# Designing a nanobody against a Bacteroidota nuclear pore complex subunit

The target is a Bacteroidota nuclear pore complex subunit, possibly a single domain of it: MKELKIESTPRTPFLHFDPNTGRLEMKGRSTPDNALGFFKKLFEWLAEYKLYPNKETALHIQLEYFNTSSSKCLFDIFKTLIELNGEKSKVSVVWYYNGEDDDMKETGDDYKSMINLPFTMVNTAEE

The starting nanobody, numbered sequentially along the chain, is: QVQLQESGGGLVQAGGSLRLSCAASGNSFSLYFMGWYRQAPGKEREFVAAIDLRSRTDYADSVKGRFTISRDNAKNTVYLQMNSLKPEDTAVYYCASGLGDYWGQGTQVTVSS

The two are predicted to dock like this:
């Protein structure tokens, strides 16, 4: 299947979902007026990917900001990845945050505590 | 596994106020996002307001400045304070978790002119 690659805009993040490596990347800001419309391609891609996934799948999230409707879409991605995790694919999440951004750190901590997947927190200021 | 029960709907005159409540049960993942949607007769269900576990909020443009969503995490209860009500706010209001994954039965709000 083909990779999903969407360049960022002022309101939408960069997406790069590579089926051959299992690296799924979302980076930037997500404040679209119609989050469901923007993320529709991502969900369609994931539905096909789940049929024949890479043996390992890692979701990398480095968002500077996202609105509540984008957060809903992110939760739906997490649900999909939890369902995918098993014999076909070992799934993990990497959450990047700026160490001075308390909101993004707290959000990542909440997700880590609630999502039944390996979930790694990465402070981008500690490279 | 998620149960949502709305209350507080009713008949109110234009310019009036109502406060809706939603009692929820479920795990913290299912209840991380809570919100309100509404459906007027002959129309599609539309987003009204949402709140996450950290009390960050989002509102439809049509209700900004008039409606306030809040939550009490100790009680697993979400509120919608509706002020300056207009006849066009007349609808069945649904509590939702997961921004539409789970729904309550709805409560009628009727705003008379």
């Amino acid at each position: 299947m083909k990779e999903l690659k969407i360049e960022s805009t002022p309101r939408t993040p960069f997406l790069h979902f590579d089926p051959n490596t299992g690296r799924l990347e979302m980076k930037g800001r997500s404040t679209p007026d119609n989050a469901l419309g923007f993320f529709k391609k991502l969900f369609e891609w994931l539905a096909e990917y789940k049929l024949y996934p890479n043996k390992e799948t890692a979701l990398h999230i480095q968002l500077e900001y996202f609105n509540t409707s984008s957060s809903k879409c992110l939760f739906d991605i997490f649900k999909t990845l939890i369902e995918l995790n098993g014999e076909k694919s070992k799934v993990s999440v990497v959450w990047y945050y700026n160490g001075e951004d308390d909101d993004m750190k707290e959000t990542g901590d909440d997700y880590k505590s609630m999502i039944n997947l390996p979930f790694t927190m990465v402070n981008t200021a500690e490279e | 596994q998620v149960q949502l029960q709305e209350s507080g709907g009713g008949l109110v005159q234009a310019g009036g106020s109502l406060r809706l409540s939603c009692a929820a049960s479920g795990n913290s993942f299912s209840l991380y996002f809570m919100g309100w949607y509404r459906q007027a007769p002959g129309k599609e269900r539309e987003f009204v307001a949402a709140i996450d576990l950290r009390s960050r909020t989002d509102y439809a443009d049509s209700v900004k400045g008039r409606f306030t969503i809040s939550r009490d995490n100790a009680k697993n209860t979400v509120y919608l304070q509706m002020n300056s009500l207009k006849p066009e706010d007349t609808a069945v209001y649904y509590c939702a978790s997961g921004l539409g994954d789970y729904w309550g039965q709805g409560t009628q709000v009727t705003v008379s002119s």

All structures and binding outcomes here come from computation, and none has been measured.

## CDR1 and CDR2 across the target's helices

For the F29I variant, the predicted binding affinity declines relative to the starting design, which is the current lead. In the lead, F29 in the binder's CDR1 rests against target F75, K79, M114 and I115, a largely hydrophobic patch. With isoleucine, no reliable binding pose emerges. Hydrophobicity alone seems insufficient here, perhaps because a branched side chain cannot stand in for a flat ring.

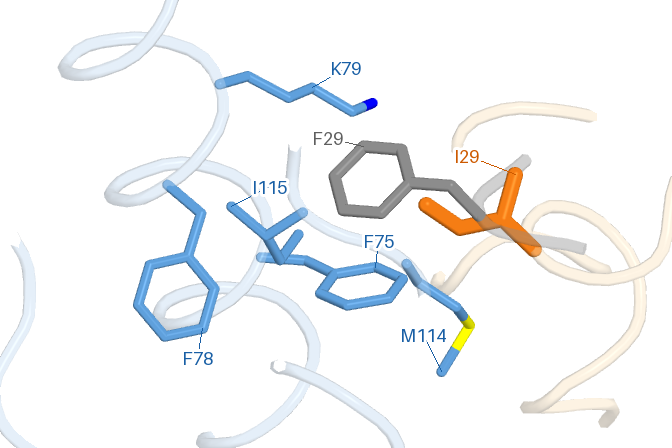
F29I near target F75, K79, M114 and I115, with the old side chain in gray, the new one in orange and target residues in blue. Throughout, dashed lines are the polar contacts of just the one model drawn; some don't hold up in repeat predictions, and the text doesn't count them.

The variant combining F33D and R54V is predicted to engage the target less strongly than the current lead does. Binder F33 in CDR1 lies against target T68, S71 and F75, while R54 in CDR2 forms salt bridges with target E106 and D110. The variant trades a ring for a charge at one site and a charge for a small hydrophobic group at the other. Its placement is uncertain, and either mutation could be responsible.

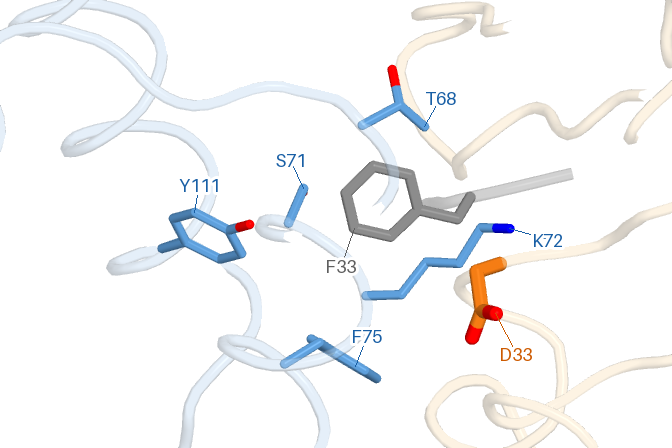
F33D beside target T68, S71, K72, F75 and Y111.

F33S with R56L is called worse for predicted binding. Serine removes the ring that meets target F75, and leucine cannot make the hydrogen bond that R56 in CDR2 donates to target T107. The complex has no dependable pose, and this comparison alone cannot separate the two mutations.

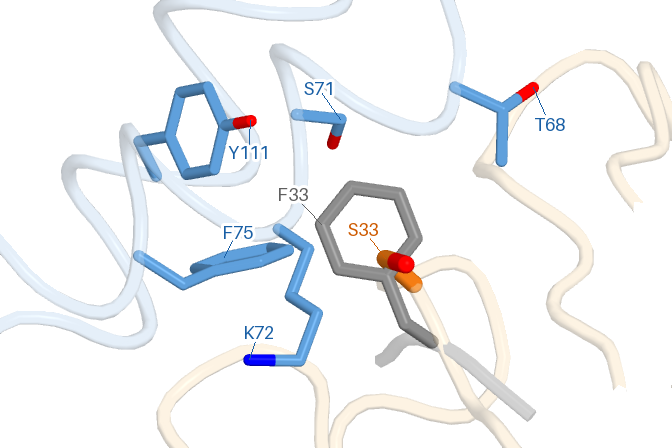
F33S with target T68, S71, K72, F75 and Y111.

For the F29W variant, the modelled affinity holds about steady. Tryptophan covers the same target residues as phenylalanine, namely F75, K79, M114 and I115. Elsewhere, binder D101 no longer sits close to the like-charged target D76. The patch appears to accept a larger ring without rewarding it, and the lead keeps F29.

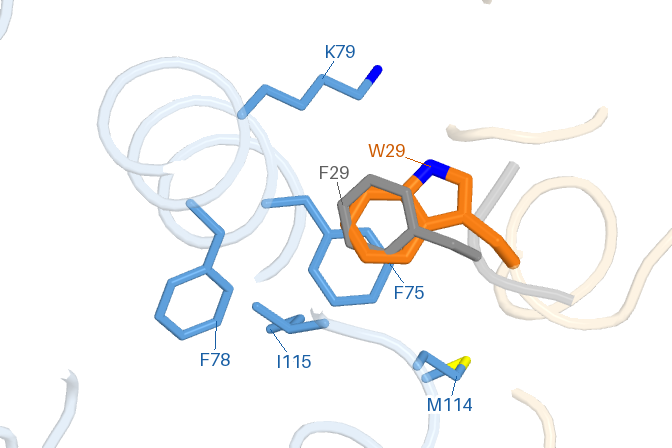
F29W among target F75, F78, K79, M114 and I115.

The R54F variant is expected to bind less strongly than the current lead. Arginine both lies against target E106 and D110 and pairs with their negative charges. Phenylalanine offers bulk but no charge, and the model finds no convincing arrangement for the complex. As a lone mutation, it suggests that this acidic site needs a positive partner.

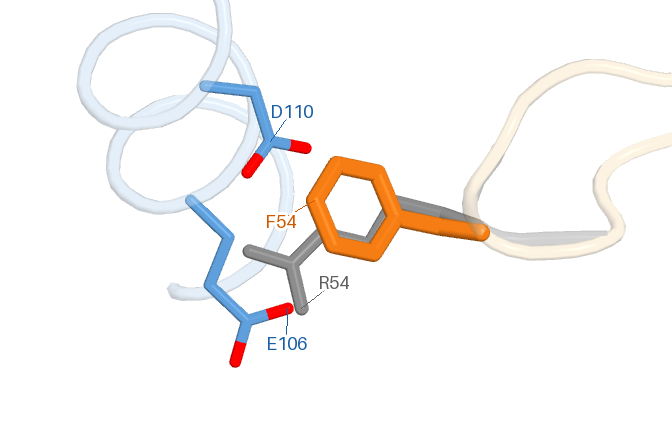
R54F near target E106 and D110, with the variant laid onto the earlier design's pose.

F29H comes out about even in predicted binding. Histidine keeps only target M114 from the patch that phenylalanine covers. Binder S28 also loses M114, and Y32 loses target F75 and Y111. The contacts do not explain why this thinner interface fares as well as the lead's, although both tolerated replacements for F29 are aromatic. The lead stays unchanged.

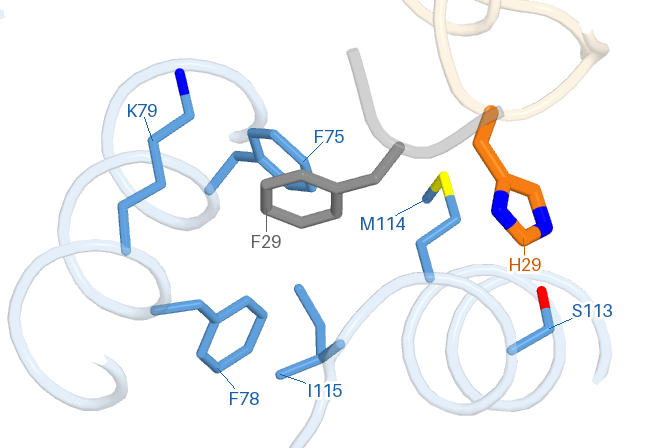
F29H alongside target F75, F78, K79, S113, M114 and I115.

For the variant carrying R54N and G100Y, the computed affinity falls. Asparagine is polar but neutral, so it cannot form salt bridges with target E106 and D110. Tyrosine adds a large ring in CDR3 where glycine makes no steady contact. No trustworthy pose results. The lost charge fits the R54F outcome, but G100Y may also contribute.

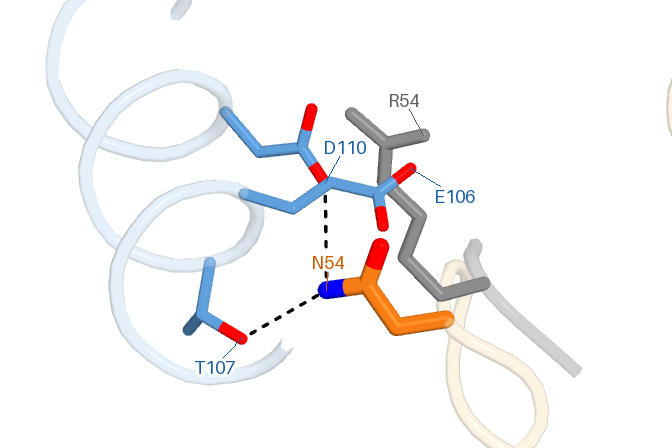
R54N next to target E106, T107 and D110.

The F33P variant engages the target less strongly than the current lead in the prediction, and its position on the target is unresolved. Proline removes the aromatic surface that meets target T68, S71 and F75, and it also restricts the backbone. Either effect could matter, though every variant so far that gives up this ring is predicted to bind more weakly.

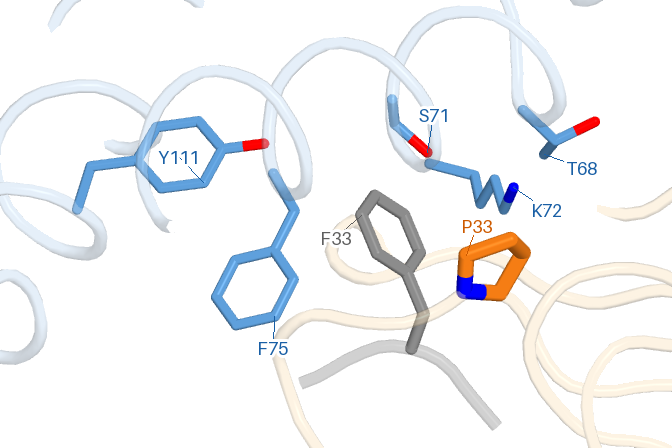
F33P near target T68, S71, K72, F75 and Y111.

Y32G makes little difference to predicted binding. Tyrosine in CDR1 lies against target F75, D110, Y111 and M114, whereas glycine only grazes F75 and M114. Binder S28 loses M114, and F33 loses T68 and S71. In exchange, binder F29 reaches target I82, D52 hydrogen-bonds to S71, and L53 meets D110. These new contacts may offset the missing ring, but the lead retains Y32.

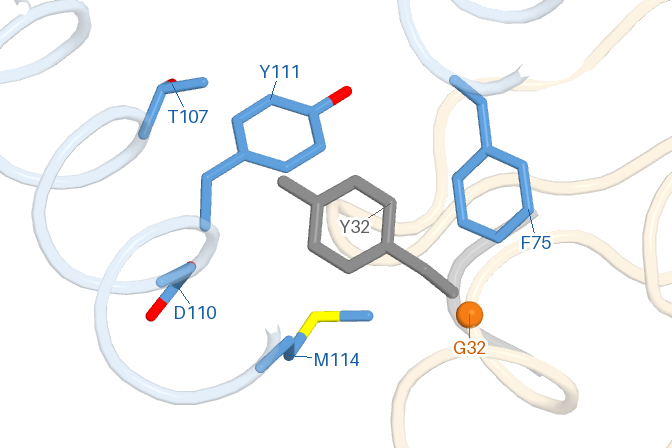
Y32G with target F75, T107, D110, Y111 and M114.

For the R54K variant, the predicted affinity improves. Lysine keeps the salt bridges with target E106 and D110 without arginine's close packing, and the nanobody shifts. Binder F29 gains target I82, L99 gains F75, and D58 forms a salt bridge with K72. Binder F33 leaves T68, R56 loses its hydrogen bond to T107, and D101 moves away from D76.

The benefit may come from preserving the positive charge while the wider interface resettles. This variant becomes the current lead.

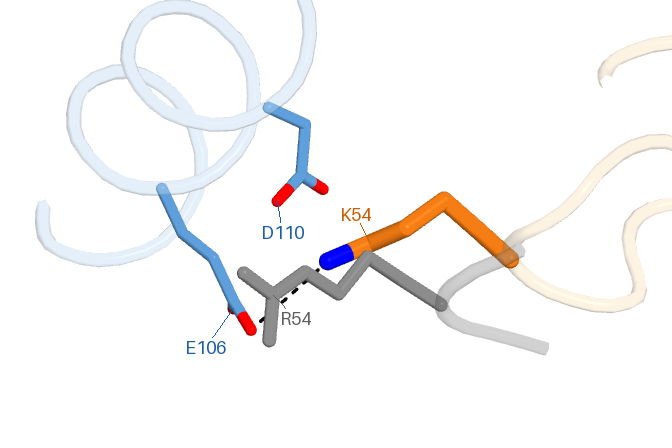
R54K beside target E106 and D110.

## The loops around target F75 and T68

The Y32N variant is predicted to bind far less strongly than the current lead. In the shifted pose, Y32 sits against target F75, Y111 and M114. Asparagine puts a small polar group beside these aromatic and hydrophobic residues, and no reliable pose remains. Glycine was tolerated on the earlier lead, so the new pose may depend more on the ring, or an amide may suit this site less than an empty space does.

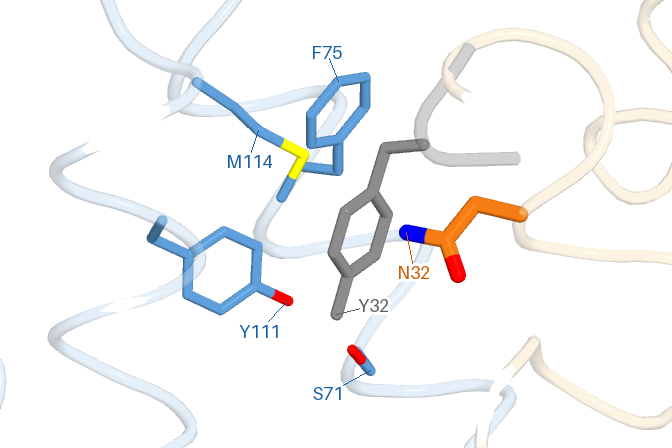
Y32N among target S71, F75, Y111 and M114.

L99G is called far worse for modelled binding. L99 in CDR3 lies against target K72 and F75, where leucine can cover both the lysine's hydrocarbon stem and the aromatic ring. Glycine removes that surface and makes the loop more flexible. The model can no longer place the binder with confidence, which suggests that L99 is an anchor.

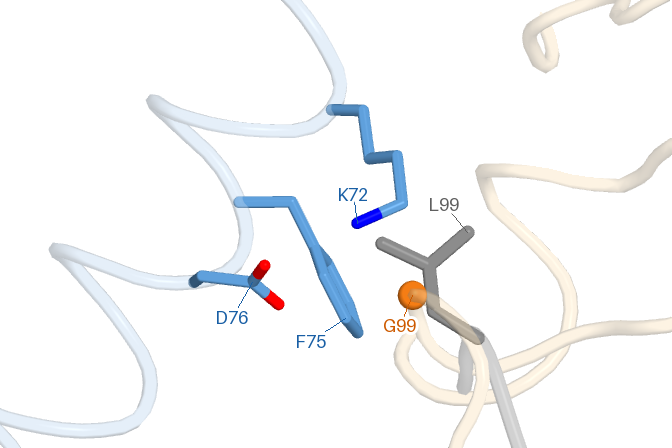
L99G near target K72, F75 and D76.

For the variant combining K54R and R56L, the predicted affinity rises. The restored arginine keeps the salt bridges with target E106 and D110 and again lies against E106. At binder position 56, arginine only brushes target F66, T68 and S71, whereas leucine settles onto T68. Binder T57 gains a backbone hydrogen bond to T68, D58 also meets T68, and F29 reaches target Y111. Both mutations are carried forward.

This new lead differs from the starting design only by R56L, so leucine accounts for the predicted gain over the start, plausibly by fitting against the threonine's methyl group. The comparison also points to F33S as the liability in the earlier F33S and R56L pair.

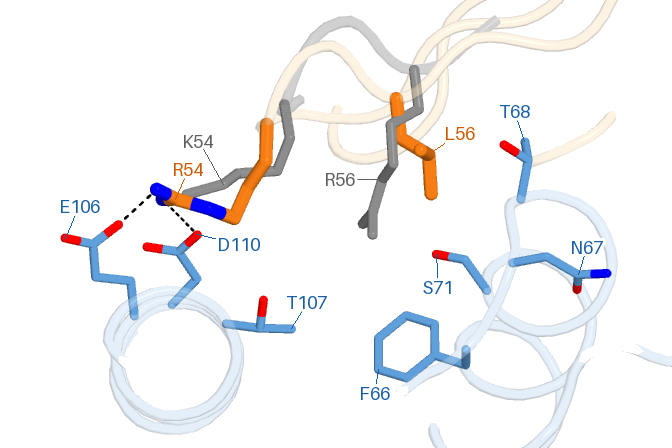
K54R and R56L with target F66, N67, T68, S71, E106, T107 and D110.

The S30Y variant is expected to engage the target more strongly than the current lead does. Serine at this CDR1 position makes no steady contact, but tyrosine reaches target K79, probably laying its ring along the lysine's long side chain. That appears to outweigh the loss of the binder S28 contact with target M114 and of the T57 and D58 contacts with T68. The variant takes over as the current lead.

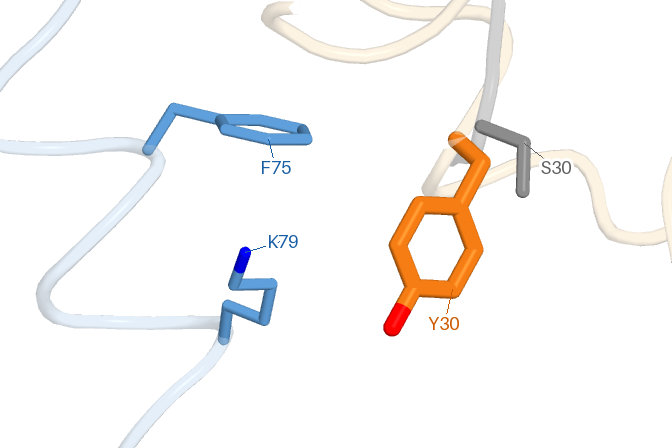
S30Y beside target F75 and K79.

L99V comes out far worse in predicted binding. Valine still touches target K72 and F75, but binder D58 loses its salt bridge with K72, and F29 loses target Y111. Valine is shorter and branches closer to the backbone, so it may hold the neighboring loops in a poorer position. Together with L99G, this suggests that leucine's reach and shape both matter.

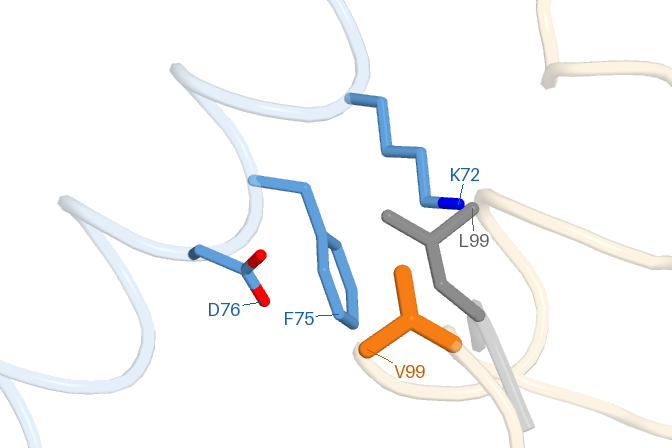
L99V with target K72, F75 and D76.

For the S28W variant, the computed affinity declines. Serine in CDR1 only skims target M114, while tryptophan makes fuller contact with it. Aromatic rings often pair well with methionine, and the contacts do not explain the decline. An added contact does not guarantee a better prediction, and the lead keeps S28.

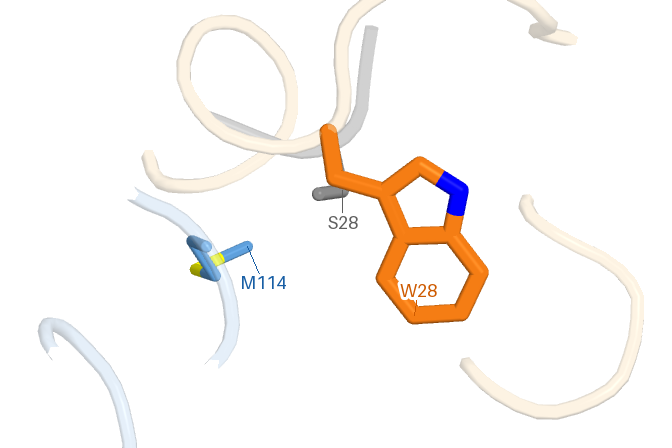
S28W next to target M114.

The variant with F33Y and G98D is predicted to bind far less strongly than the current lead. Binder F33 lies against target S71, K72 and F75, but tyrosine meets T68 and K72 instead. In CDR3, G98 only grazes F75, while aspartate contacts K72.

The pose shifts, with binder Y32 now touching target K72 and hydrogen-bonding to its backbone, and D52 hydrogen-bonding to S71. Binder F29 and Y32 both lose target Y111, and Y30 loses K79. The new polar contacts seem a poor exchange for this aromatic packing, though neither mutation can be singled out.

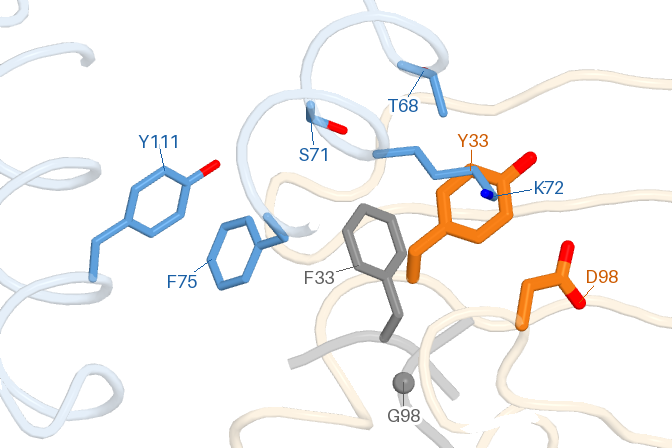
F33Y and G98D among target T68, S71, K72, F75 and Y111.

T57I with G98D is called far worse for predicted binding, and the complex has no dependable pose. In the lead, T57 in CDR2 only lightly touches target T68, and G98 does the same with F75. G98D appears in both of these steep declines, so a charged side chain near F75, or the loss of glycine's flexibility, is a reasonable suspect. It is never tested alone, however.

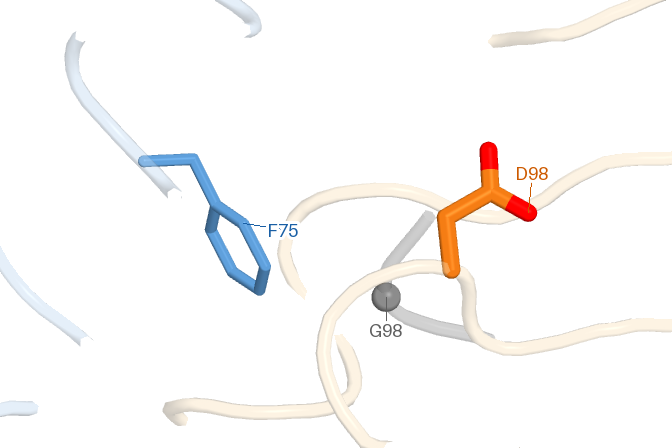
G98D near target F75, with the variant laid onto the earlier design's pose.

## The complex as a whole

The best design overall carries S30Y and R56L, with position 54 back at its original arginine: QVQLQESGGGLVQAGGSLRLSCAASGNSFYLYFMGWYRQAPGKEREFVAAIDLRSLTDYADSVKGRFTISRDNAKNTVYLQMNSLKPEDTAVYYCASGLGDYWGQGTQVTVSS

It is predicted to bind far better than the starting design, and the model has moderate confidence in its interface.

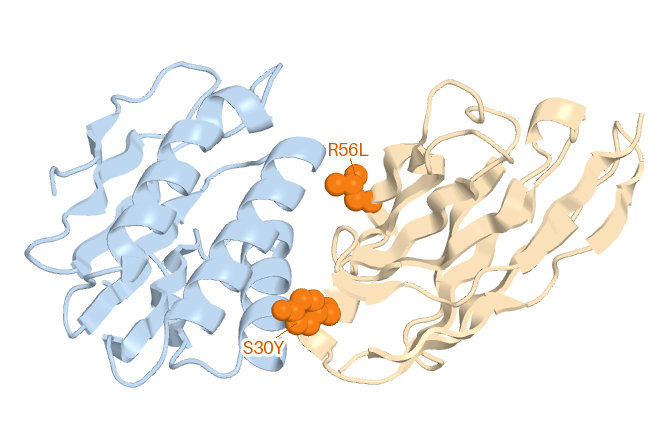
The whole final complex, with the target in pale blue, the binder in pale orange and the side chains that differ from the start as orange spheres.

The predictions favor hydrophobic coverage of target F75, which binder F29, Y32, F33 and L99 all touch. Position 29 does best with an aromatic ring, and its phenylalanine also reaches target F78, K79, I82, Y111 and I115. They favor keeping phenylalanine at 33, leucine at 99 and, in the later pose, tyrosine at 32. Around this core, tyrosine at 30 suits target K79, and leucine at 56 suits target T68.

They also favor complementary charges. Binder position 54 needs arginine or lysine opposite target E106 and D110. Binder D58 and D101 pair with target K72 and K79, although neither is tested by mutation.

The predictions argue against a neutral residue at 54, a smaller one at 99, isoleucine at 29, asparagine at 32, loss of the ring at 33 and tryptophan at 28. Aspartate at 98 is also best avoided, with the caveat that it is only seen alongside other mutations.